Designing an antibody Fv against a bacterial DUF3224 domain-containing protein

The target, a bacterial DUF3224 domain-containing protein: MNAKGTFTIEFRPEPPLDQADGITLARMSGDKRFSGPLEAESAVHMLSARASEHDSAAYVAIERVVGTLGGKRGSFVLVHRGVSDRGQLALTVAVVPDSGTGALRGLSGEMAIAIEDGAHHYDFEYSLPS

The starting binder, an antibody Fv: VH: QVQLQESGAELVRPGASVKLSCKASGYTKYNEGFNWVKQRPGQGLEWIGNIDLRRGRANYNQKFKDKATLTVDKSSNTAYIQLSSPTSEDSAVYYCTRYIFFRYYWGQGTTLTVSA VL: DIQLTQSPALMSASPGEKVTMTCSASSSVFGVYWYQQKPRSSPKPWIYLAFYLASGVPARFSGSGSGTSYSLTISSMEAEDAATYYCQQKKDDPVTFGGGTKLELK

In silico complex, binder last:
Amino acid sequence: MNAKGTFTIEFRPEPPLDQADGITLARMSGDKRFSGPLEAESAVHMLSARASEHDSAAYVAIERVVGTLGGKRGSFVLVHRGVSDRGQLALTVAVVPDSGTGALRGLSGEMAIAIEDGAHHYDFEYSLPS
Amino acid sequence: QVQLQESGAELVRPGASVKLSCKASGYTKYNEGFNWVKQRPGQGLEWIGNIDLRRGRANYNQKFKDKATLTVDKSSNTAYIQLSSPTSEDSAVYYCTRYIFFRYYWGQGTTLTVSA
Amino acid sequence: DIQLTQSPALMSASPGEKVTMTCSASSSVFGVYWYQQKPRSSPKPWIYLAFYLASGVPARFSGSGSGTSYSLTISSMEAEDAATYYCQQKKDDPVTFGGGTKLELK
């Protein structure tokens, strides 16, 4: 099954956890609002590292998404892992196993994220038990 | 390795249309498109607008919507700004920028001089 | 539109002095971006998301603030720090910049 739509995100940056020798470690939190077949809100928690000399970076994030997916109400958790090797990005965003609740119990899937037309887009490929 | 390479300085007569370019290298999936910023001699910075590389949709600062036209060429990863009917008010340095992973990356700027 | 007001517009400092300049937003933003610009040069990214030093920025620089009020601080002024500093927001279109703070060496 597939759900495509947009989201907005409001980050709350914090002072760096560590910043020396061209390396920055940071923690951020944010609020997301998803629109489309996924109509939901989430709180996202992110840790990141940036190596400024060559613009390499990484982040991990966890967010609990609460709302409806394809008309089914519940919640689930997404885990993010992103690594940029001098601008070459590898990103995975996936449902944490067994994190689905309510009508979303048993949810699995992966989400692709893109910035297009001045907006953040999601492309969520998912499965639910019958 | 995010890099923005802007076109060279331009000298144009009033009214002669001019088109400036900005070629990007590096990964683009998570940028918010190309932005254009104007700076007149001795003045501050003004955002002109942005354009999404994939669909070519532009959003303009209202101040510039009748002056500037933003376009992109996806095959060359290049953004353009075209200035209609240039006057001396359009003499400035024009910068392209990109937003990637919470940071802005800037080109070196292109100086446009509109002759008197 | 979100207006950014930088204060002071002009200031000077002697080597070794602590320097603080401010950027006030007309409504809440998600951090600001600071740029350093020297004469005949392009703006250089200096501080991003209110707090984080851009590549090559000396550790004597720091950023602070939240909501509508942000500051850039130099713990000990050096001659090379004389420049104009701009702040920027990206929360809302149009993206806007402050009018700048010109910092001169006394």

The site consists of strands and loops on the target. In the starting model, the light chain lies along P13, E14, P15 and P16, while heavy-chain CDR-H3 reaches the hydrophobic F11 and M28 and the charged R50 and D55. CDR-H1 and CDR-H2 sit near L89 and the stretch from I115 to D117.

Binder residues carry H: for the heavy chain or L: for the light chain, and target residues have no prefix. Numbering is sequential along each chain. All structures and effects on binding here are computed, not measured. Each mutant is built on the best design so far, called the baseline.

1. Problem: H:Y105 in CDR-H3 rests against D55 and hydrogen bonds to it, while L:D92 in CDR-L3 has no stable contact. Do H:Y105R and L:D92L weaken predicted binding? Solution: No, they are predicted to strengthen it. Neither new residue holds a steady contact in this model, so the contacts do not explain the gain. Both make the binder more positive, which may suit a site rich in acidic residues. Both join the baseline.

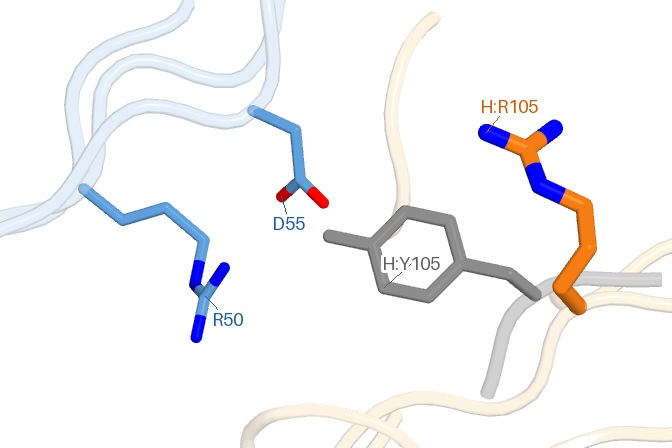
H:Y105R beside R50 and D55, with the old side chain in gray, the new one in orange and target residues in blue. Dashes in these pictures mark polar contacts in a single prediction; the text goes by what most predictions agree on, which may be fewer bonds.

2. Problem: L:F30 in CDR-L1 touches E10 and F11, and L:F51 in CDR-L2 lies along P13, E14 and P15. If you tried L:F30R with L:F51K, what would you anticipate? Solution: A steep decline in predicted binding, so the baseline stays. The binder can no longer be placed reliably. Despite the nearby glutamates, flexible charged side chains may be poor substitutes for rings against phenylalanine and proline, though either mutation could be responsible.

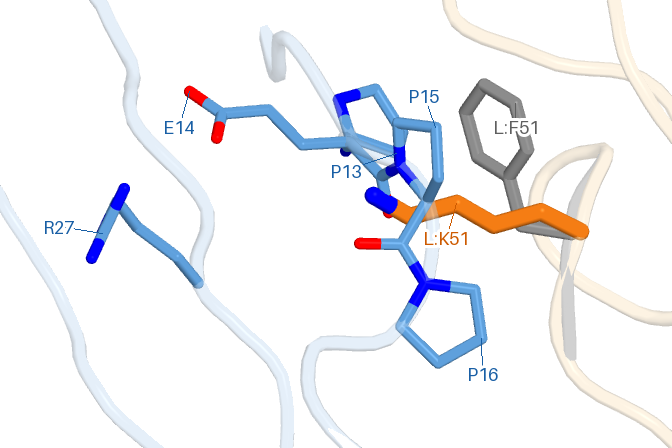
L:F51K, with the mutant laid onto the earlier design's pose, near P13, E14, P15, P16 and R27.

3. Problem: H:R57 in CDR-H2 grazes D117, and L:F30 lies against E10 and F11. What would you expect H:R57G and L:F30Y to do to binding, if anything? Solution: Probably weaken it, according to the prediction, and neither is kept. The glycine has no lasting contact, and the tyrosine retains F11 but loses E10. Either that loss or the removal of a positive charge near D117 might account for the drop.

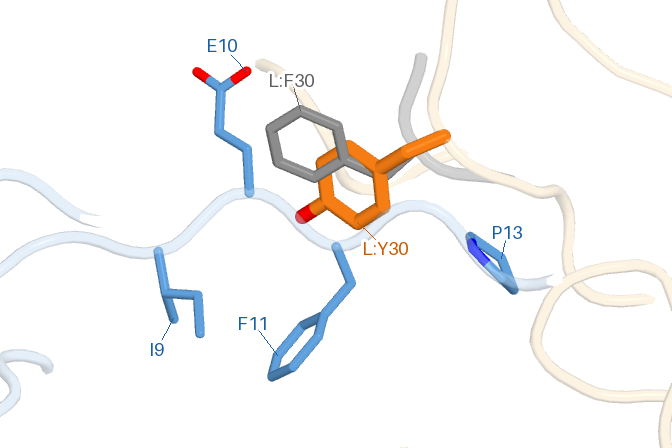
L:F30Y with I9, E10, F11 and P13.

4. Problem: H:T28 in CDR-H1 just reaches G87, while L:L49 in CDR-L2 nestles against P13 and M28. Do H:T28W and L:L49Y make the binder stick better in the model? Solution: No, predicted binding is far worse, and both are dropped. No dependable arrangement of the complex emerges. Both mutations add bulk, so crowding is plausible, but it cannot be pinned on either position.

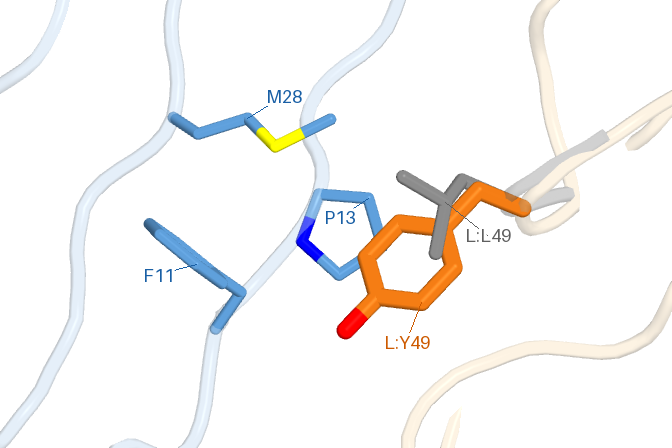
L:L49Y next to F11, P13 and M28.

5. Problem: H:E32 in CDR-H1 has no steady contact in this baseline, whereas L:F51 covers P13 through P15. Do H:E32V and L:F51I weaken predicted binding? Solution: Yes, severely, and the baseline stands. The binder's position becomes uncertain. Both mutants that replace L:F51 have fared badly, which hints that the prolines prefer a flat ring even to another hydrophobic group. Each carried a second mutation, however, and H:E32V could matter here.

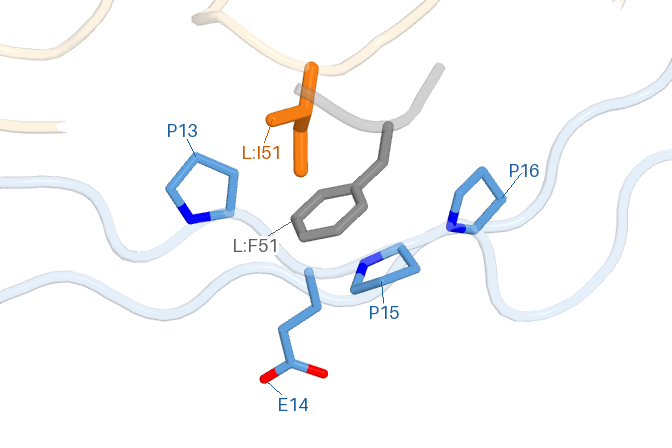
L:F51I alongside P13, E14, P15 and P16.

6. Problem: In CDR-H3, H:F101 touches L89 and hydrogen bonds to R50 through its backbone, while H:F102 sits against F11, M28 and M46. What outcome would you anticipate from H:F101I with H:F102L? Solution: A decline in predicted binding, so both phenylalanines stay. The modelled complex is too uncertain to read contacts from. The smaller aliphatic side chains may fill this hydrophobic surface less well than rings, which pair favorably with methionine and other aromatics.

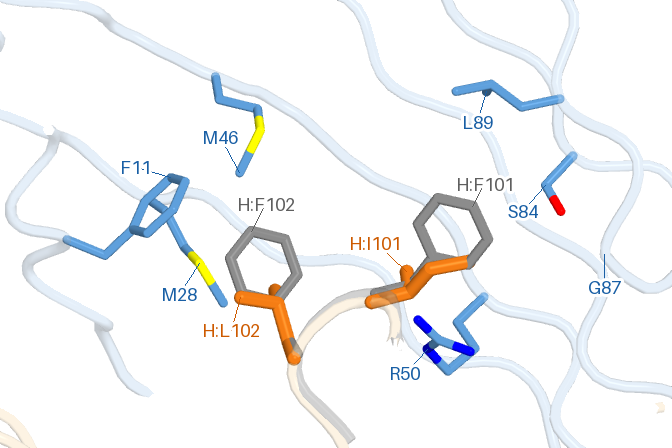
H:F101I and H:F102L among F11, M28, M46, R50 and L89.

7. Problem: The framework residue L:Y48 hydrogen bonds to R50. What would you expect L:Y48F to do to the strength of binding? Solution: Probably weaken it greatly, the model says, and it is not kept. The binder has no trustworthy placement. Since only a hydroxyl is removed, this particular baseline seems to depend on its hydrogen bond to R50.

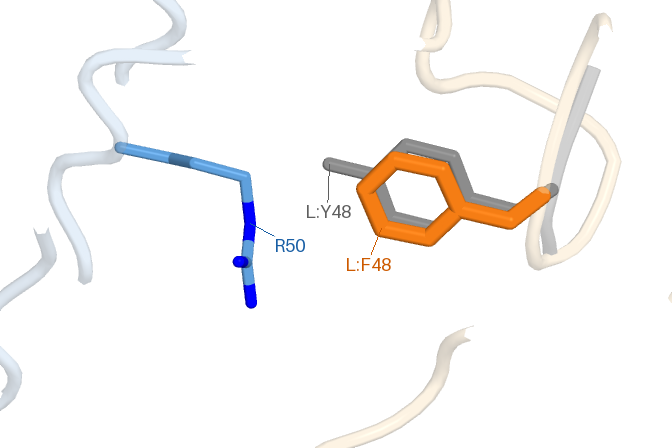
L:Y48F beside R50.

8. Problem: H:D52 in CDR-H2 presses against D117 and hydrogen bonds to its backbone, with the two negative charges close together. Does H:D52G make the binder stick better in the model? Solution: Yes, it improves predicted binding and enters the baseline. The glycine only brushes D117, and elsewhere H:Y27 gains contact with G87. Relief from charge repulsion probably outweighs the lost hydrogen bond, and glycine may also let the loop settle differently.

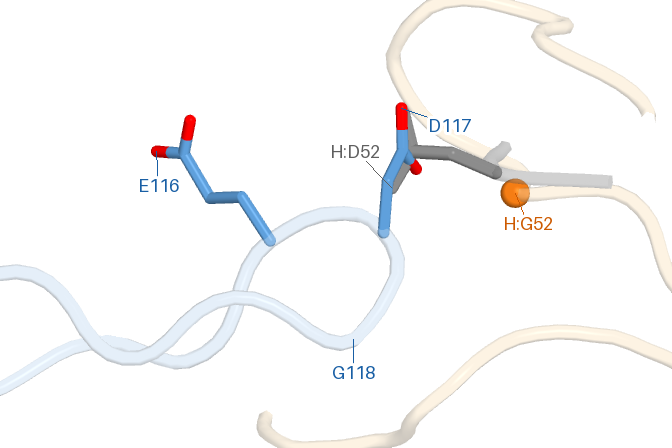
H:D52G near E116, D117 and G118.

9. Problem: H:R54 in CDR-H2 lies against E116 and forms a salt bridge with it, while L:G31 in CDR-L1 has no consistent contact. Do H:R54Y and L:G31L weaken predicted binding? Solution: No, they are predicted to strengthen it, and both are carried forward. The tyrosine rests on E116 and D117 and makes a backbone hydrogen bond to D117. The leucine reaches F11 and P13, and neighboring L:F30 picks up R12. Closer packing on both chains probably more than repays the salt bridge, though each mutation's share is unknown.

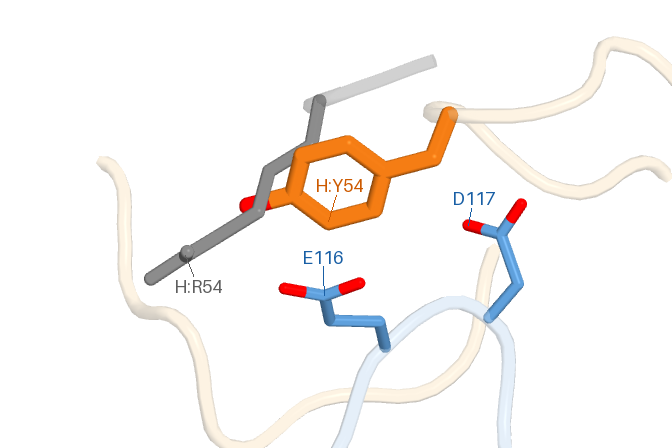
H:R54Y with E116 and D117.

10. Problem: H:R55 in CDR-H2 makes a backbone hydrogen bond to D117. L:Y52 in CDR-L2 hydrogen bonds to the E14 backbone and touches P16, T24 and A26. If you tried H:R55S and L:Y52F, what would you anticipate? Solution: A decline in computed binding, leaving the baseline as it is. The serine keeps the backbone bond and adds another hydrogen bond to D117, while the phenylalanine loses the E14 bond and the T24 contact. The missing tyrosine hydroxyl is a plausible cause, as is the loss of positive charge beside an acidic loop.

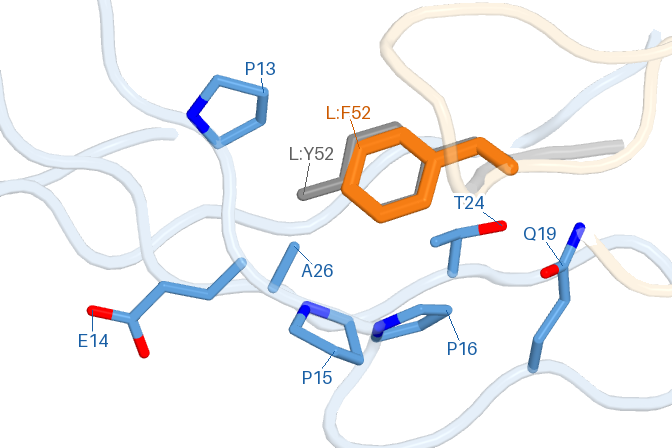
L:Y52F with nearby residues including E14, P16, T24 and A26.

11. Problem: L:Y48 still hydrogen bonds to R50 in a baseline that now includes H:D52G, H:R54Y and L:G31L. What would you expect L:Y48F to do here? Solution: Probably nothing, as predicted binding is about the same, and the tyrosine stays. The phenylalanine leans on R50 without the hydrogen bond. The same mutation was very costly in mutant 7, so the intervening changes have presumably made the interface less reliant on this bond.

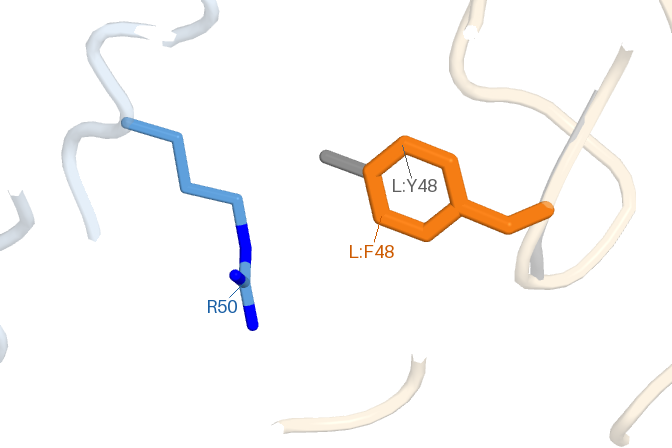
L:Y48F and R50 in the updated baseline.

12. Problem: H:E32 now touches G118, and L:K90 in CDR-L3 has no stable contact. Do H:E32G and L:K90N make the binder stick better in the model? Solution: No, they make predicted binding much worse and are discarded. Neither new residue engages the target steadily, and H:F102 loses contact with M28. That suggests an indirect effect, in which one or both original residues help hold CDR-H3 in position.

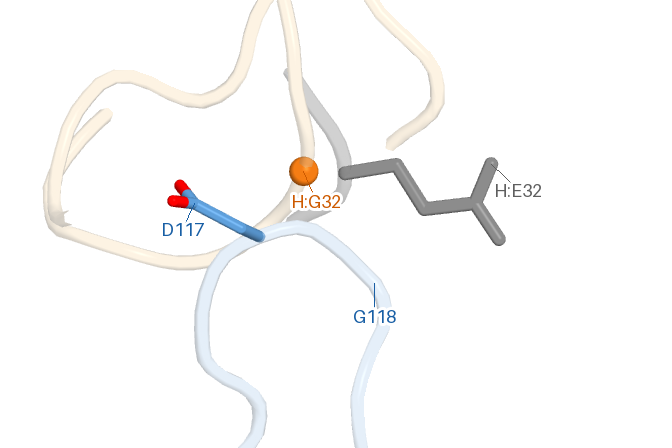
H:E32G near D117 and G118.

13. Problem: H:N31 in CDR-H1 skims I115 through G118, and L:F30 rests on E10 and R12. Do H:N31T and L:F30Y weaken predicted binding? Solution: No, it looks unaffected, and the baseline is unchanged. The tyrosine keeps both contacts, and the threonine still lightly touches I115, D117 and G118. Either ring seems acceptable here, so the decline in mutant 3 may reflect H:R57G or the earlier surroundings of L:F30.

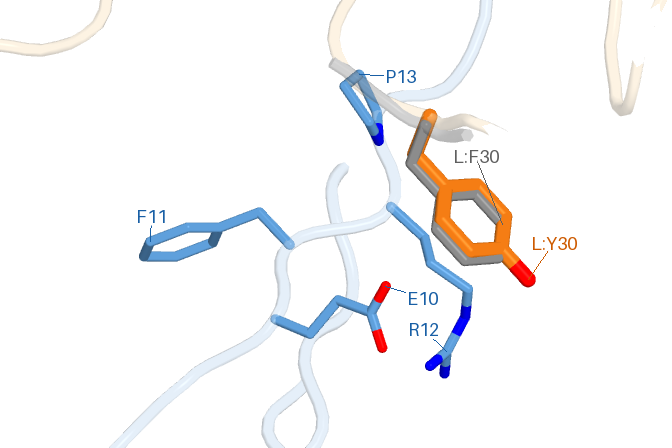
L:F30Y alongside E10, F11, R12 and P13.

14. Problem: In CDR-H1, H:T28 has no lasting contact, while H:Y30 lies against L89 and I115 and hydrogen bonds to the I113 backbone. What would you anticipate from H:T28S with H:Y30N? Solution: Essentially no change in predicted binding, and neither is adopted. The serine makes no steady contact, and the asparagine only grazes I115. The tyrosine's contacts apparently contribute less than their appearance suggests.

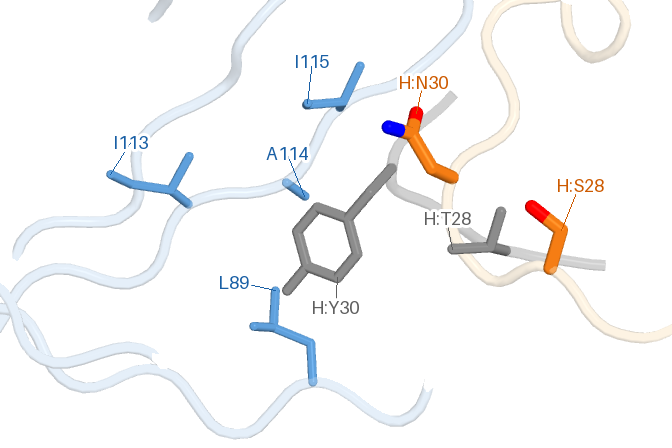
H:Y30N and H:T28S with L89, I113, A114 and I115.

15. Problem: H:T28 has no regular partner on the target. What would you expect H:T28S alone to do, if anything? Solution: Probably nothing, since modelled binding is about level, and the baseline stays. Serine has no partner either, so the lost methyl group probably plays little part in the interface. This also makes it unlikely that H:T28S masked a loss in mutant 14.

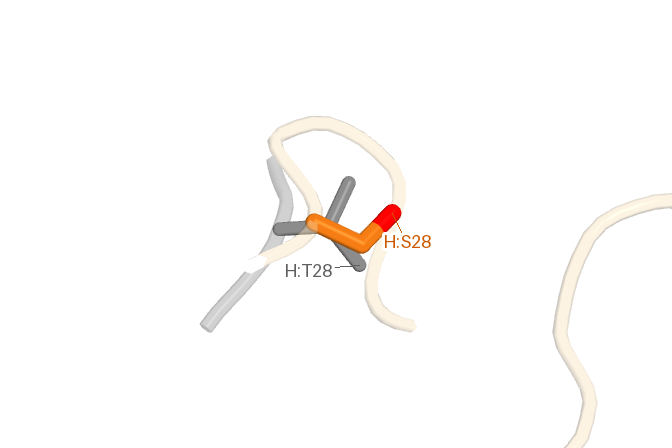
H:T28S, with no target residue close enough to be drawn.

16. Problem: H:N31 makes only glancing contact with I115 through G118. Does H:N31T alone make the binder stick better in the model? Solution: No, predicted binding stays roughly where it was, and the asparagine is retained. The threonine brushes I115, D117 and G118. Such loose contact probably does little to distinguish between two small polar side chains.

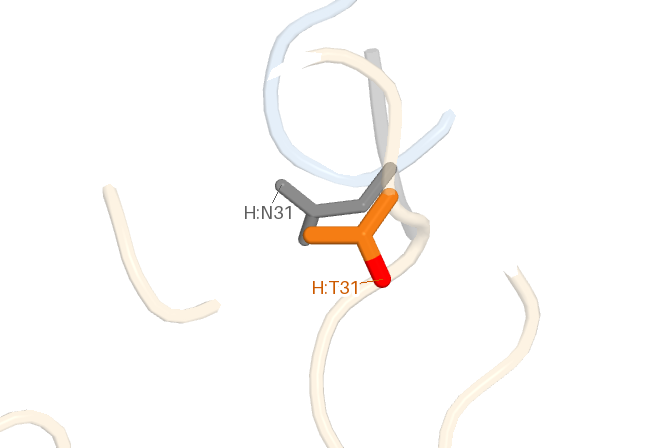
H:N31T, with no target residue near enough to appear.

17. Problem: H:Y30 touches L89 and I115 and hydrogen bonds to the I113 backbone. Does H:Y30A weaken predicted binding? Solution: No, it looks unaffected, and the baseline holds. Alanine keeps just a faint contact with I115. Together with the asparagine in mutant 14, this suggests that neither the ring nor its hydrogen bond is needed in this baseline.

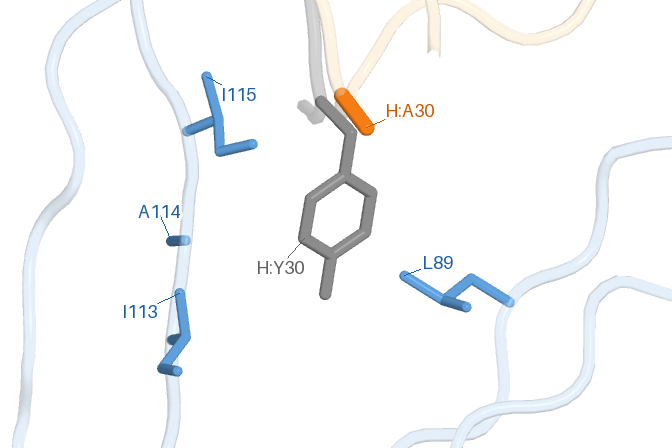
H:Y30A near L89, I113, A114 and I115.

The best design overall is mutant 9, which carries H:D52G, H:R54Y, H:Y105R, L:G31L and L:D92L. Its predicted binding is far better than that of the starting design, and its interface is modelled with confidence.

Its sequence: VH: QVQLQESGAELVRPGASVKLSCKASGYTKYNEGFNWVKQRPGQGLEWIGNIGLYRGRANYNQKFKDKATLTVDKSSNTAYIQLSSPTSEDSAVYYCTRYIFFRYRWGQGTTLTVSA VL: DIQLTQSPALMSASPGEKVTMTCSASSSVFLVYWYQQKPRSSPKPWIYLAFYLASGVPARFSGSGSGTSYSLTISSMEAEDAATYYCQQKKLDPVTFGGGTKLELK

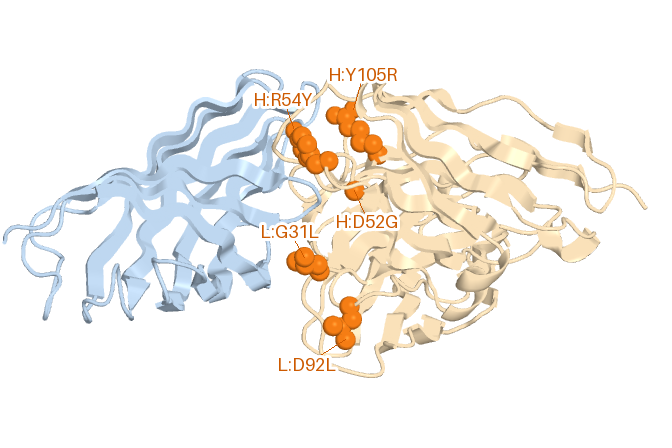
The whole final complex, with the target in pale blue, the binder in pale orange and side chains that differ from the start as orange spheres.

So what does this target want? Along E10 to P16, the predictions favor aromatic and hydrophobic side chains: phenylalanine or tyrosine at L:30, leucines at L:31 and L:49, phenylalanine at L:51, and a tyrosine at L:52 that can reach the E14 backbone. In CDR-H3 they favor keeping H:F101 and H:F102, the latter against F11 and M28. Most of this evidence comes from paired mutations, so the preferences at single positions are inferences.

Around the acidic E116 and D117, the clearest predicted gain comes from replacing the aspartate at H:52 with glycine. The best design also has tyrosine at H:54, and the backbones of H:L53, H:Y54 and H:R55 hydrogen bond to D117. Positive side chains meet other acids: in the final model, H:R103 and H:R105 form salt bridges with D55, and L:K91 forms one with E10. Tyrosine is the safer choice at L:48, facing R50, although the improved interface tolerates phenylalanine.

The predictions argue against putting a negative charge beside D117, trading the central rings for charged or aliphatic side chains, and enlarging H:T28 and L:L49 together. They also counsel care with H:E32, L:K90, H:R55 and H:R57, since every mutant that changed one of them lost ground. There is more freedom in part of CDR-H1, where serine at H:28, asparagine or alanine at H:30, and threonine at H:31 leave predicted binding about the same.